# Varying a nanobody against a bacterial 8-oxo-dGTP diphosphatase

The starting design was a nanobody seated against a helix and a neighbouring strand of its target, a bacterial 8-oxo-dGTP diphosphatase. All structures and binding outcomes described here were computed, not measured.

Target sequence: MILPPKITAMVYCTRDRQVLLLKRTKPPFVGFWVAPGGKLEAGESPVQAAVREFAEETGLYAQDAVLRGIIRETSPVADWQWLMFMYRVTAFTGELLAAPPEGELIWVDIDRLPDLTLPDADRVFAPRLLADTPGVYEAVFTYDESKRLIDVWEHVP

Starting nanobody: QLQLVESGGGLVQAGGSMRLSCAASGTITDYQMGWHRQAPGKQRELVAKIIFEGTKYDDSVKGRFTISRDNTKNTVYLQMNSLKVEDTAVYYCAARPLGDGDQTYWGQGTQVTVSS

The predicted pose of the binder on its target:
């Protein structure tokens, strides 16, 4: 029986052709670089969660979060189900935390993303969401029981 | 435009093995690659596909066929073991770019004939 997805909101924050990434310390994908973000709390909209998680994890306060993607990740594992709202931020205040609580943060040249260890789904959607292409990208990433990516459905606006 | 050329087909006795190859004209790292087959009078059907390291197989070939890829050679393989007469078909290589989702490139096909 497939359970309802966990709902998350994530932020690709960019400046000067760089994107801010966080090295995960918790499952899934421990040791992989991802957008900062996390689960919605009760009563939150996705953008509220995105801004809150971004501030908590990075010390930065987003000024312009724009929805760029809605990503479904699914598998035969009943409780490994995700619905992710992906935001782009290009204006912010604050300074990066000296000791970020959720893991290491780096500003990465967008052109160097292929050199980093990203989850397979993120390797597919990050270039799309970081481009200046208008509209909201949607996709379903399907995994097998061992959490390997085996199918991708995409709606490209 | 990515071009695909299949090779390795031919005649084989039931119970035998055969390996198909699909050579791509360019980099396939960020493609969903796959093999489909079409028997006479039937619709083309998915046999196997591979995205990065993940694989998916039609139930009729699980445990007998293995898809693999060598990104440095821009080549995808289908190892077919324990072949059955019902595996007789034209086998097609397919490639779909990830992140730009609506265009599939097809090879010309290679005939596999399994005799009893």
């Amino acid at each position: 029986m497939i359970l309802p997805p966990k709902i998350t909101a994530m932020v690709y924050c960019t400046r000067d052709r760089q994107v801010l990434l966080l090295k995960r310390t918790k499952p899934p994908f421990v040791g992989f670089w991802v957008a900062p973000g996390g689960k919605l709390e009760a009563g939150e909209s996705p953008v509220q969660a995105a801004v809150r998680e971004f501030a908590e994890e990075t010390g930065l306060y987003a000024q312009d979060a724009v929805l760029r993607g809605i990503i479904r990740e699914t598998s035969p594992v009943a409780d490994w189900q995700w619905l992710m709202f992906m935001y782009r931020v290009t204006a912010f205040t604050g300074e990066l935390l000296a000791a970020p609580p959720e893991g290491e943060l780096i500003w990465v040249d967008i052109d160097r993303l292929p050199d980093l260890t990203l989850p397979d789904a993120d390797r597919v959607f990050a270039p799309r969401l970081l481009a200046d292409t208008p509209g909201v990208y949607e996709a379903v990433f399907t995994y097998d029981e061992s959490k390997r990516l085996i199918d991708v459905w995409e709606h490209v606006p | 435009q990515l071009q695909l050329v299949e090779s390795g087909g031919g005649l084989v006795q039931a119970g035998g093995s055969m390996r198909l190859s699909c050579a791509a004209s360019g980099t396939i790292t960020d493609y969903q690659m796959g093999w489909h087959r079409q028997a006479p009078g039937k619709q083309r059907e998915l046999v196997a596909k591979i995205i990065f390291e993940g694989t998916k197989y039609d139930d009729s070939v699980k445990g007998r066929f293995t898809i693999s890829r060598d990104n440095t050679k821009n080549t995808v393989y289908l190892q077919m073991n324990s072949l059955k007469v019902e595996d007789t078909a034209v086998y097609y290589c397919a490639a779909r770019p990830l992140g730009d989702g609506d265009q599939t490139y097809w090879g010309q096909g290679t005939q596999v004939t399994v005799s009893s």

Residues are numbered sequentially along each chain, not by an antibody scheme. From the binder's CDR1, Asp30 formed a salt bridge with target Arg123. In CDR2, Lys49 paired with target Asp151, Ile51 lay against target Leu149, Ile150 and Asp151, and Phe52 nestled among target Asp120, Arg123, Val124 and Leu149.

In CDR3, Arg96 hydrogen-bonded to the backbone of target Val152 and formed a salt bridge with target Glu154, which also bonded to the backbone of binder Gly99. Binder Leu98 rested on target Val124 and Val152.

## Along the target strand

Round 1 tried K49H/G99H, and the predicted effect was neutral. Binder His49 exchanged the salt bridge for a hydrogen bond to the backbone of target Ile150. His99 gave up the bond to target Glu154 and leaned on target Pro127, while binder Leu98 lost target Val152. Gains and losses may have cancelled, and the start remained the incumbent, the best design so far.

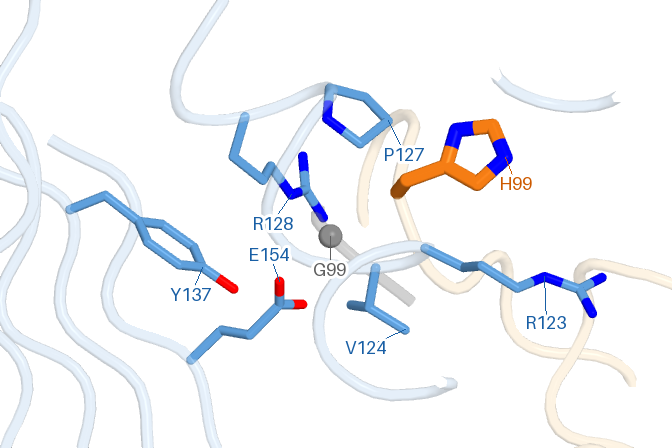
G99H near target Pro127 and Glu154, with the old side chain in gray, the new one in orange and target residues in blue. Each close-up shows one of several predicted models, with close polar atoms joined by dashes; the text counts only contacts that most of the models share.

Round 2 introduced Q32M/I51V, with a positive predicted effect. Binder Met32, like the glutamine before it, only grazed target Asp151 and Val152. The smaller Val51 kept target Leu149 and Ile150 but no longer pressed on Asp151. Drawing a hydrocarbon away from that acid may have helped, although neither mutation was tested alone. Both were carried forward.

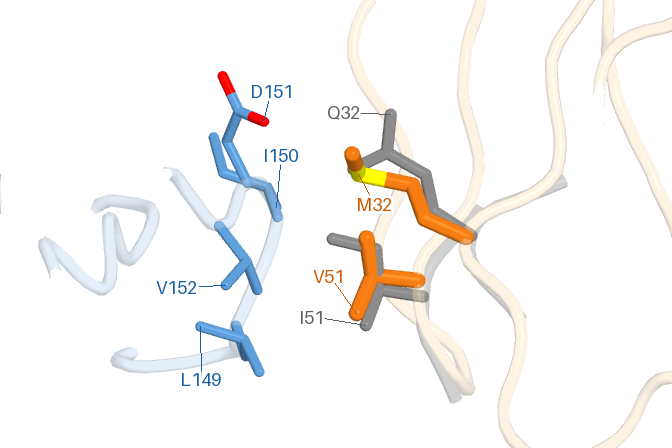
I51V and Q32M beside the target stretch from Leu149 to Val152.

For E53K/G101P in round 3, the predicted effect was positive. Binder position 53 stayed at the fringe of target Arg148, but Pro101 settled against target Glu154 and Val156, which glycine had scarcely reached. Proline may have added contact surface and stiffened CDR3, though its share cannot be separated from the lysine's. This variant became the incumbent.

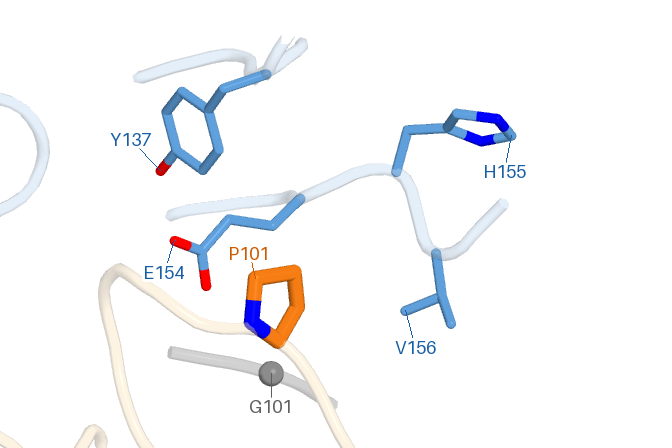
G101P with target Tyr137, Glu154, His155 and Val156.

## Where helix and strand meet

Round 4 combined F52D/R96I, and the predicted effect was strongly negative. No reliable binding pose emerged. Aspartate would have put a charge near target Asp120 in place of an aromatic ring, and isoleucine could not reproduce the arginine's bonds to target Val152 and Glu154. The incumbent stayed.

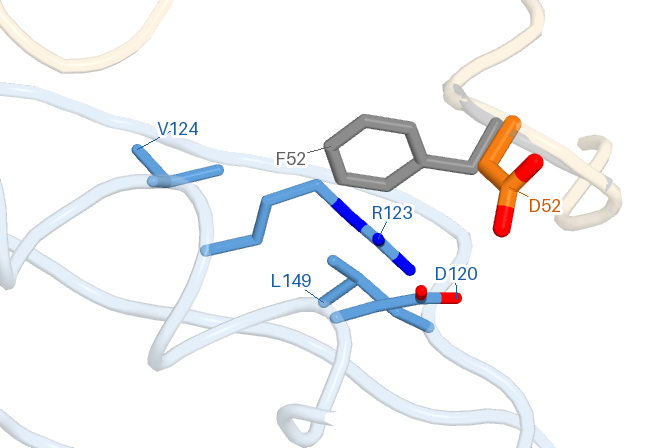
F52D laid onto the incumbent's pose, among target Asp120, Arg123, Val124 and Leu149.

In round 5, F52R/R96M also had a strongly negative predicted effect. Binder Arg52 sat close to the like charge of target Arg123, and Met96 held no steady contact where arginine had gripped the strand. Repulsion and lost polar bonds probably both counted against the pair, which was dropped.

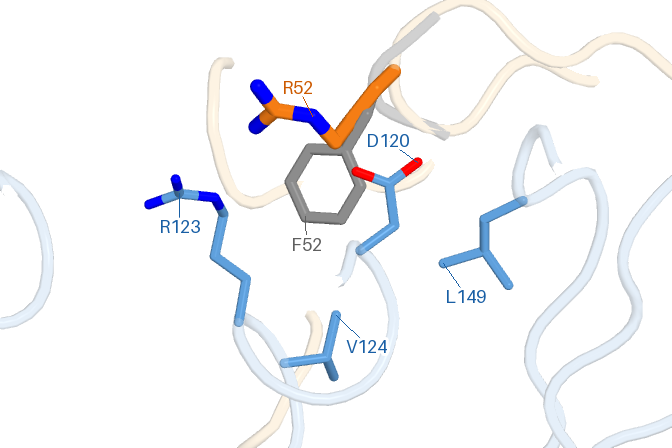
F52R with target Asp120, Arg123, Val124 and Leu149.

## Around the target's charged side chains

K56Y/G99K followed in round 6, with a sharply negative predicted effect. In the incumbent, Lys56 had a salt bridge to target Asp151 that tyrosine could not make. Lysine at binder position 99 may have disturbed the backbone bond to target Glu154, although round 1 had tolerated losing it. Without a dependable pose the cause stayed uncertain, and neither mutation was kept.

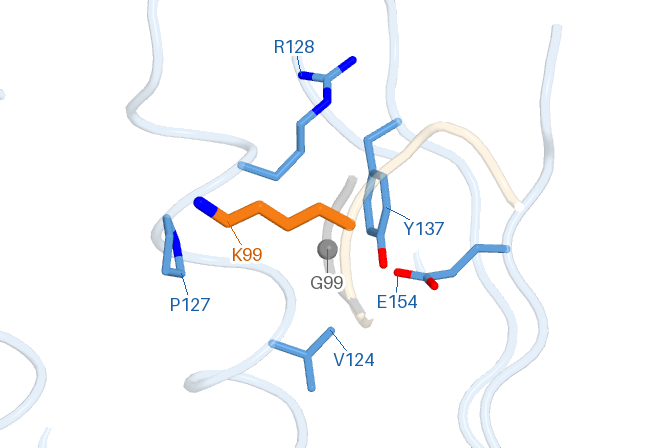
G99K overlaid on the incumbent's pose, near target Pro127, Arg128 and Glu154.

Round 7 tested D30L/K53D, whose predicted effect was negligible. Binder Asp30 no longer held target Arg123 steadily in the incumbent, so little was lost when Leu30 merely brushed it. Asp53 approached the like charge of target Asp120, perhaps offset by new packing between binder Met32 and target Val152. The incumbent was unchanged.

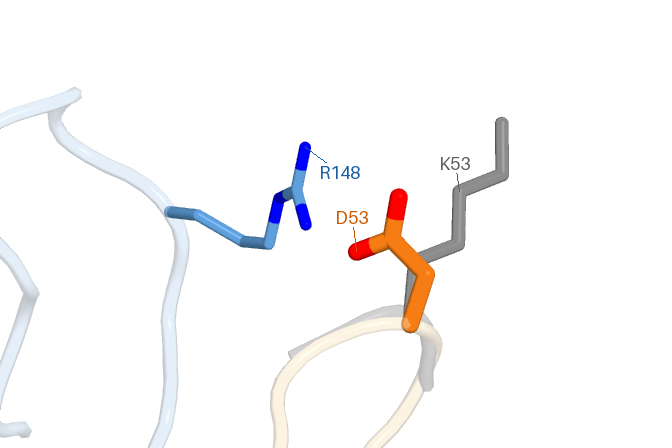
K53D shown with target Arg148.

## The surface around target Leu149 and Ile150

With V51L/G99I in round 8, the predicted effect was strongly negative, and the variant could not be placed with confidence. Leucine may have fitted target Leu149 and Ile150 less well than valine, or the branched isoleucine may have strained CDR3 beside target Glu154. Both were discarded.

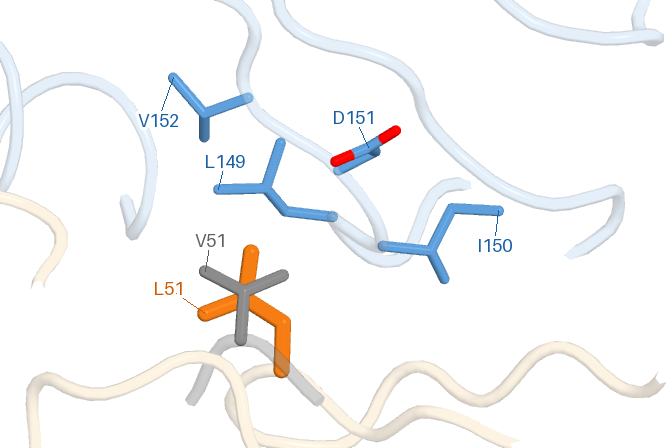
V51L beside target Leu149, Ile150, Asp151 and Val152.

Round 9 brought V51W/R96F and a large negative predicted effect. No trustworthy pose was found. Tryptophan was plausibly too bulky for the valine's place against target Leu149 and Ile150, while phenylalanine offered no charge for target Glu154 and no side-chain hydrogen bond for Val152. The incumbent stood.

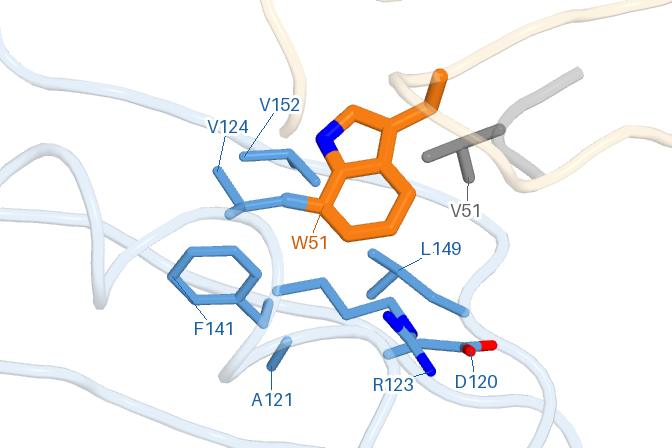
V51W among target residues including Val124, Phe141, Leu149 and Val152.

In round 10, M32K/G54V was strongly negative in its predicted effect and was set aside. Binder Met32 had only skimmed the strand, as Gly54 had target Arg148, Leu149 and Ile150, so lost contacts did not explain the absence of a credible pose. Glycine permits tight turns that valine resists, and CDR2 may have needed one.

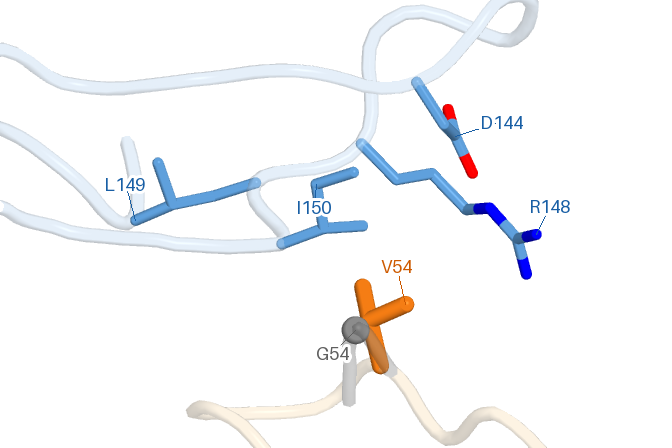
G54V near target Asp144, Arg148, Leu149 and Ile150.

## CDR3 and the rim of the site

Round 11 made K53Y/D100Y, for a negative predicted effect. Binder Tyr53 remained marginal to target Arg148, while Tyr100 lay against target Arg128, replacing an aspartate that had hardly met target Glu154. The contacts did not explain the decline, a reminder that added contact need not improve a design. The incumbent was retained.

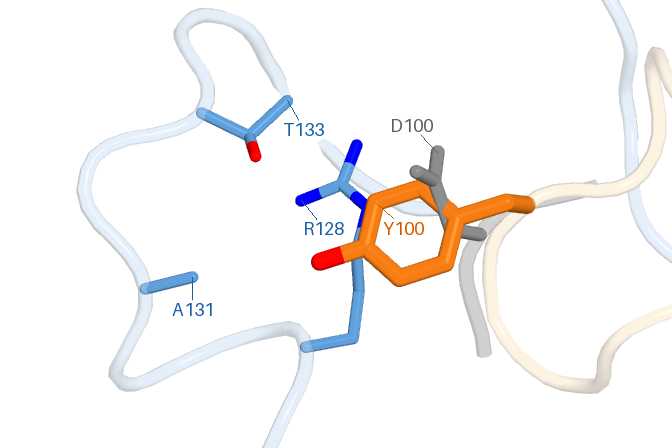
D100Y with target Arg128, Ala131 and Thr133.

The predicted effect of F52A/L98I in round 12 was strongly negative, with no convincing pose. Alanine removed the ring that had spanned the target helix and Leu149. Isoleucine kept the leucine's hydrophobicity but changed the shape offered to target Val124 and Val152. Either could have been responsible, and neither went forward.

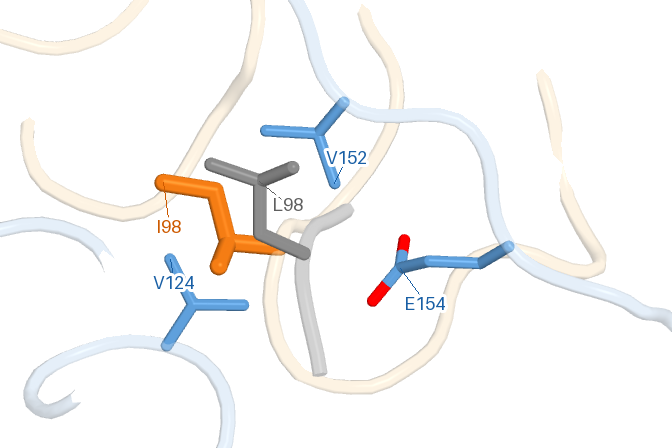
L98I laid onto the incumbent's pose, with target Val124, Val152 and Glu154.

Round 13 paired T55N/L98T, and the predicted effect was again strongly negative. The variant lacked a reliable pose and was dropped. Binder Thr55 had made only glancing contact with target Ile150, so the likelier cause, though unproven, was putting a short, polar threonine where Leu98 had covered two target valines.

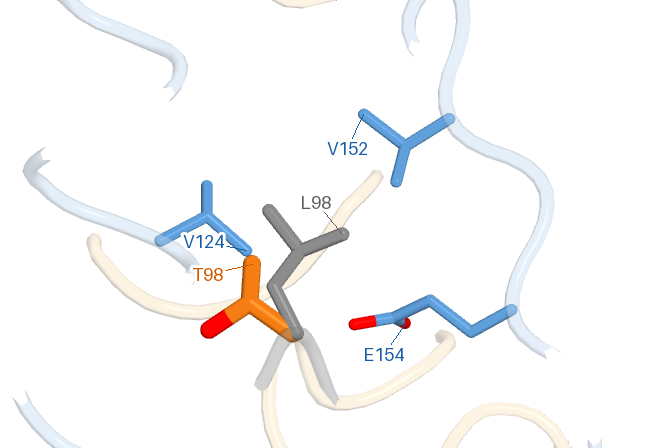
L98T overlaid on the incumbent's pose, facing target Val124, Val152 and Glu154.

M32L/P97K, in round 14, had an essentially neutral predicted effect. Before and after, binder position 32 only brushed target Asp151 and Val152, and position 97 target Glu154. Such peripheral sites seemed to leave room for variation, but the incumbent kept its place.

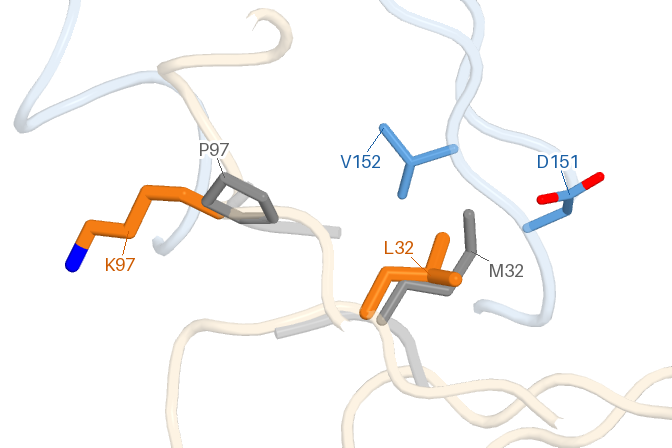
M32L and P97K with target Asp151 and Val152.

## Nonpolar contacts in CDR3 and CDR2

Round 15 examined L98R/P101L, which had a heavily negative predicted effect and was not kept. No pose could be trusted. Arginine would have brought a charge onto target Val124 and Val152, while leucine gave up the rigid proline ring that had rested on target Glu154 and Val156.

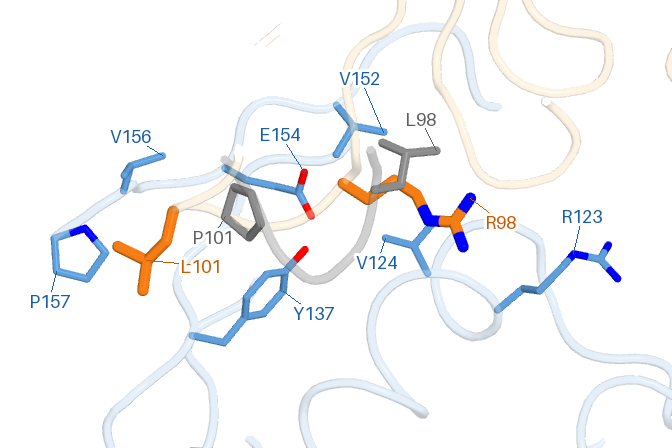
L98R and P101L laid onto the incumbent's pose, near target Val124, Val152, Glu154 and Val156.

For V51M/G54V in round 16, the predicted effect was strongly negative, and the pose was unresolved. Both mutations added bulk facing target Leu149 and Ile150, which suggests crowding. G54V had also featured in round 10, making it a suspect, but it was never tested alone.

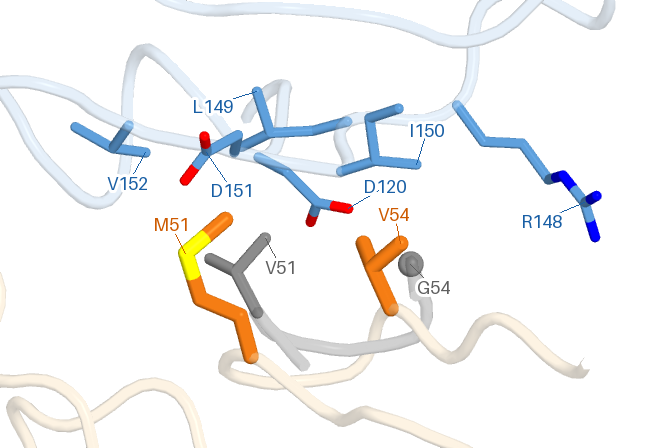
V51M and G54V beside target Arg148, Leu149, Ile150 and Asp151.

## The interface as a whole

The best design was the round 3 variant, carrying Q32M/I51V/E53K/G101P. Relative to the start, the predicted effect was strongly positive, and the interface was modelled with confidence.

Final nanobody: QLQLVESGGGLVQAGGSMRLSCAASGTITDYMMGWHRQAPGKQRELVAKIVFKGTKYDDSVKGRFTISRDNTKNTVYLQMNSLKVEDTAVYYCAARPLGDPDQTYWGQGTQVTVSS

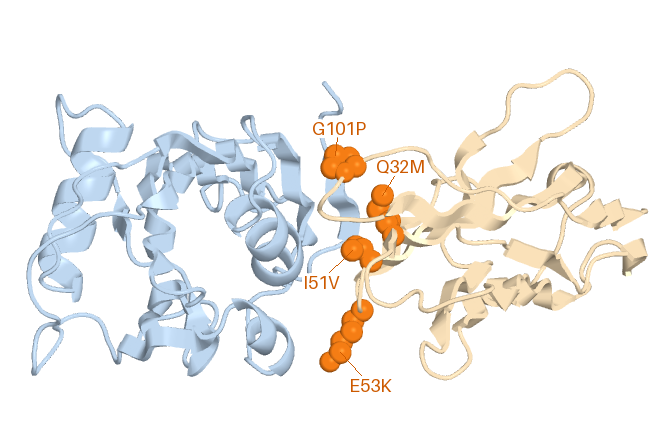
The whole final complex, with the target in pale blue, the binder in pale orange and side chains that differ from the start as orange spheres.

The predictions favor a binder with a closely fitted hydrophobic centre: an aromatic Phe52 between the target helix and Leu149, a compact Val51 on target Leu149 and Ile150, and Leu98 across target Val124 and Val152. Around that centre they favor positive side chains facing the strand's acids, with Lys49 and Lys56 at target Asp151 and Arg96 at target Glu154 and the Val152 backbone. In the preferred CDR3, Gly99 lends its backbone to target Glu154, and Pro101 covers that residue and Val156.

Binder positions 30, 32, 49, 53, 97 and 99 each tolerated certain replacements. The predictions argue against added bulk at binder positions 51 and 54, small or charged residues at 52, nonpolar residues at 96, and a change of shape or polarity at 98. Because every round changed two residues, each of these single-position preferences remains an inference.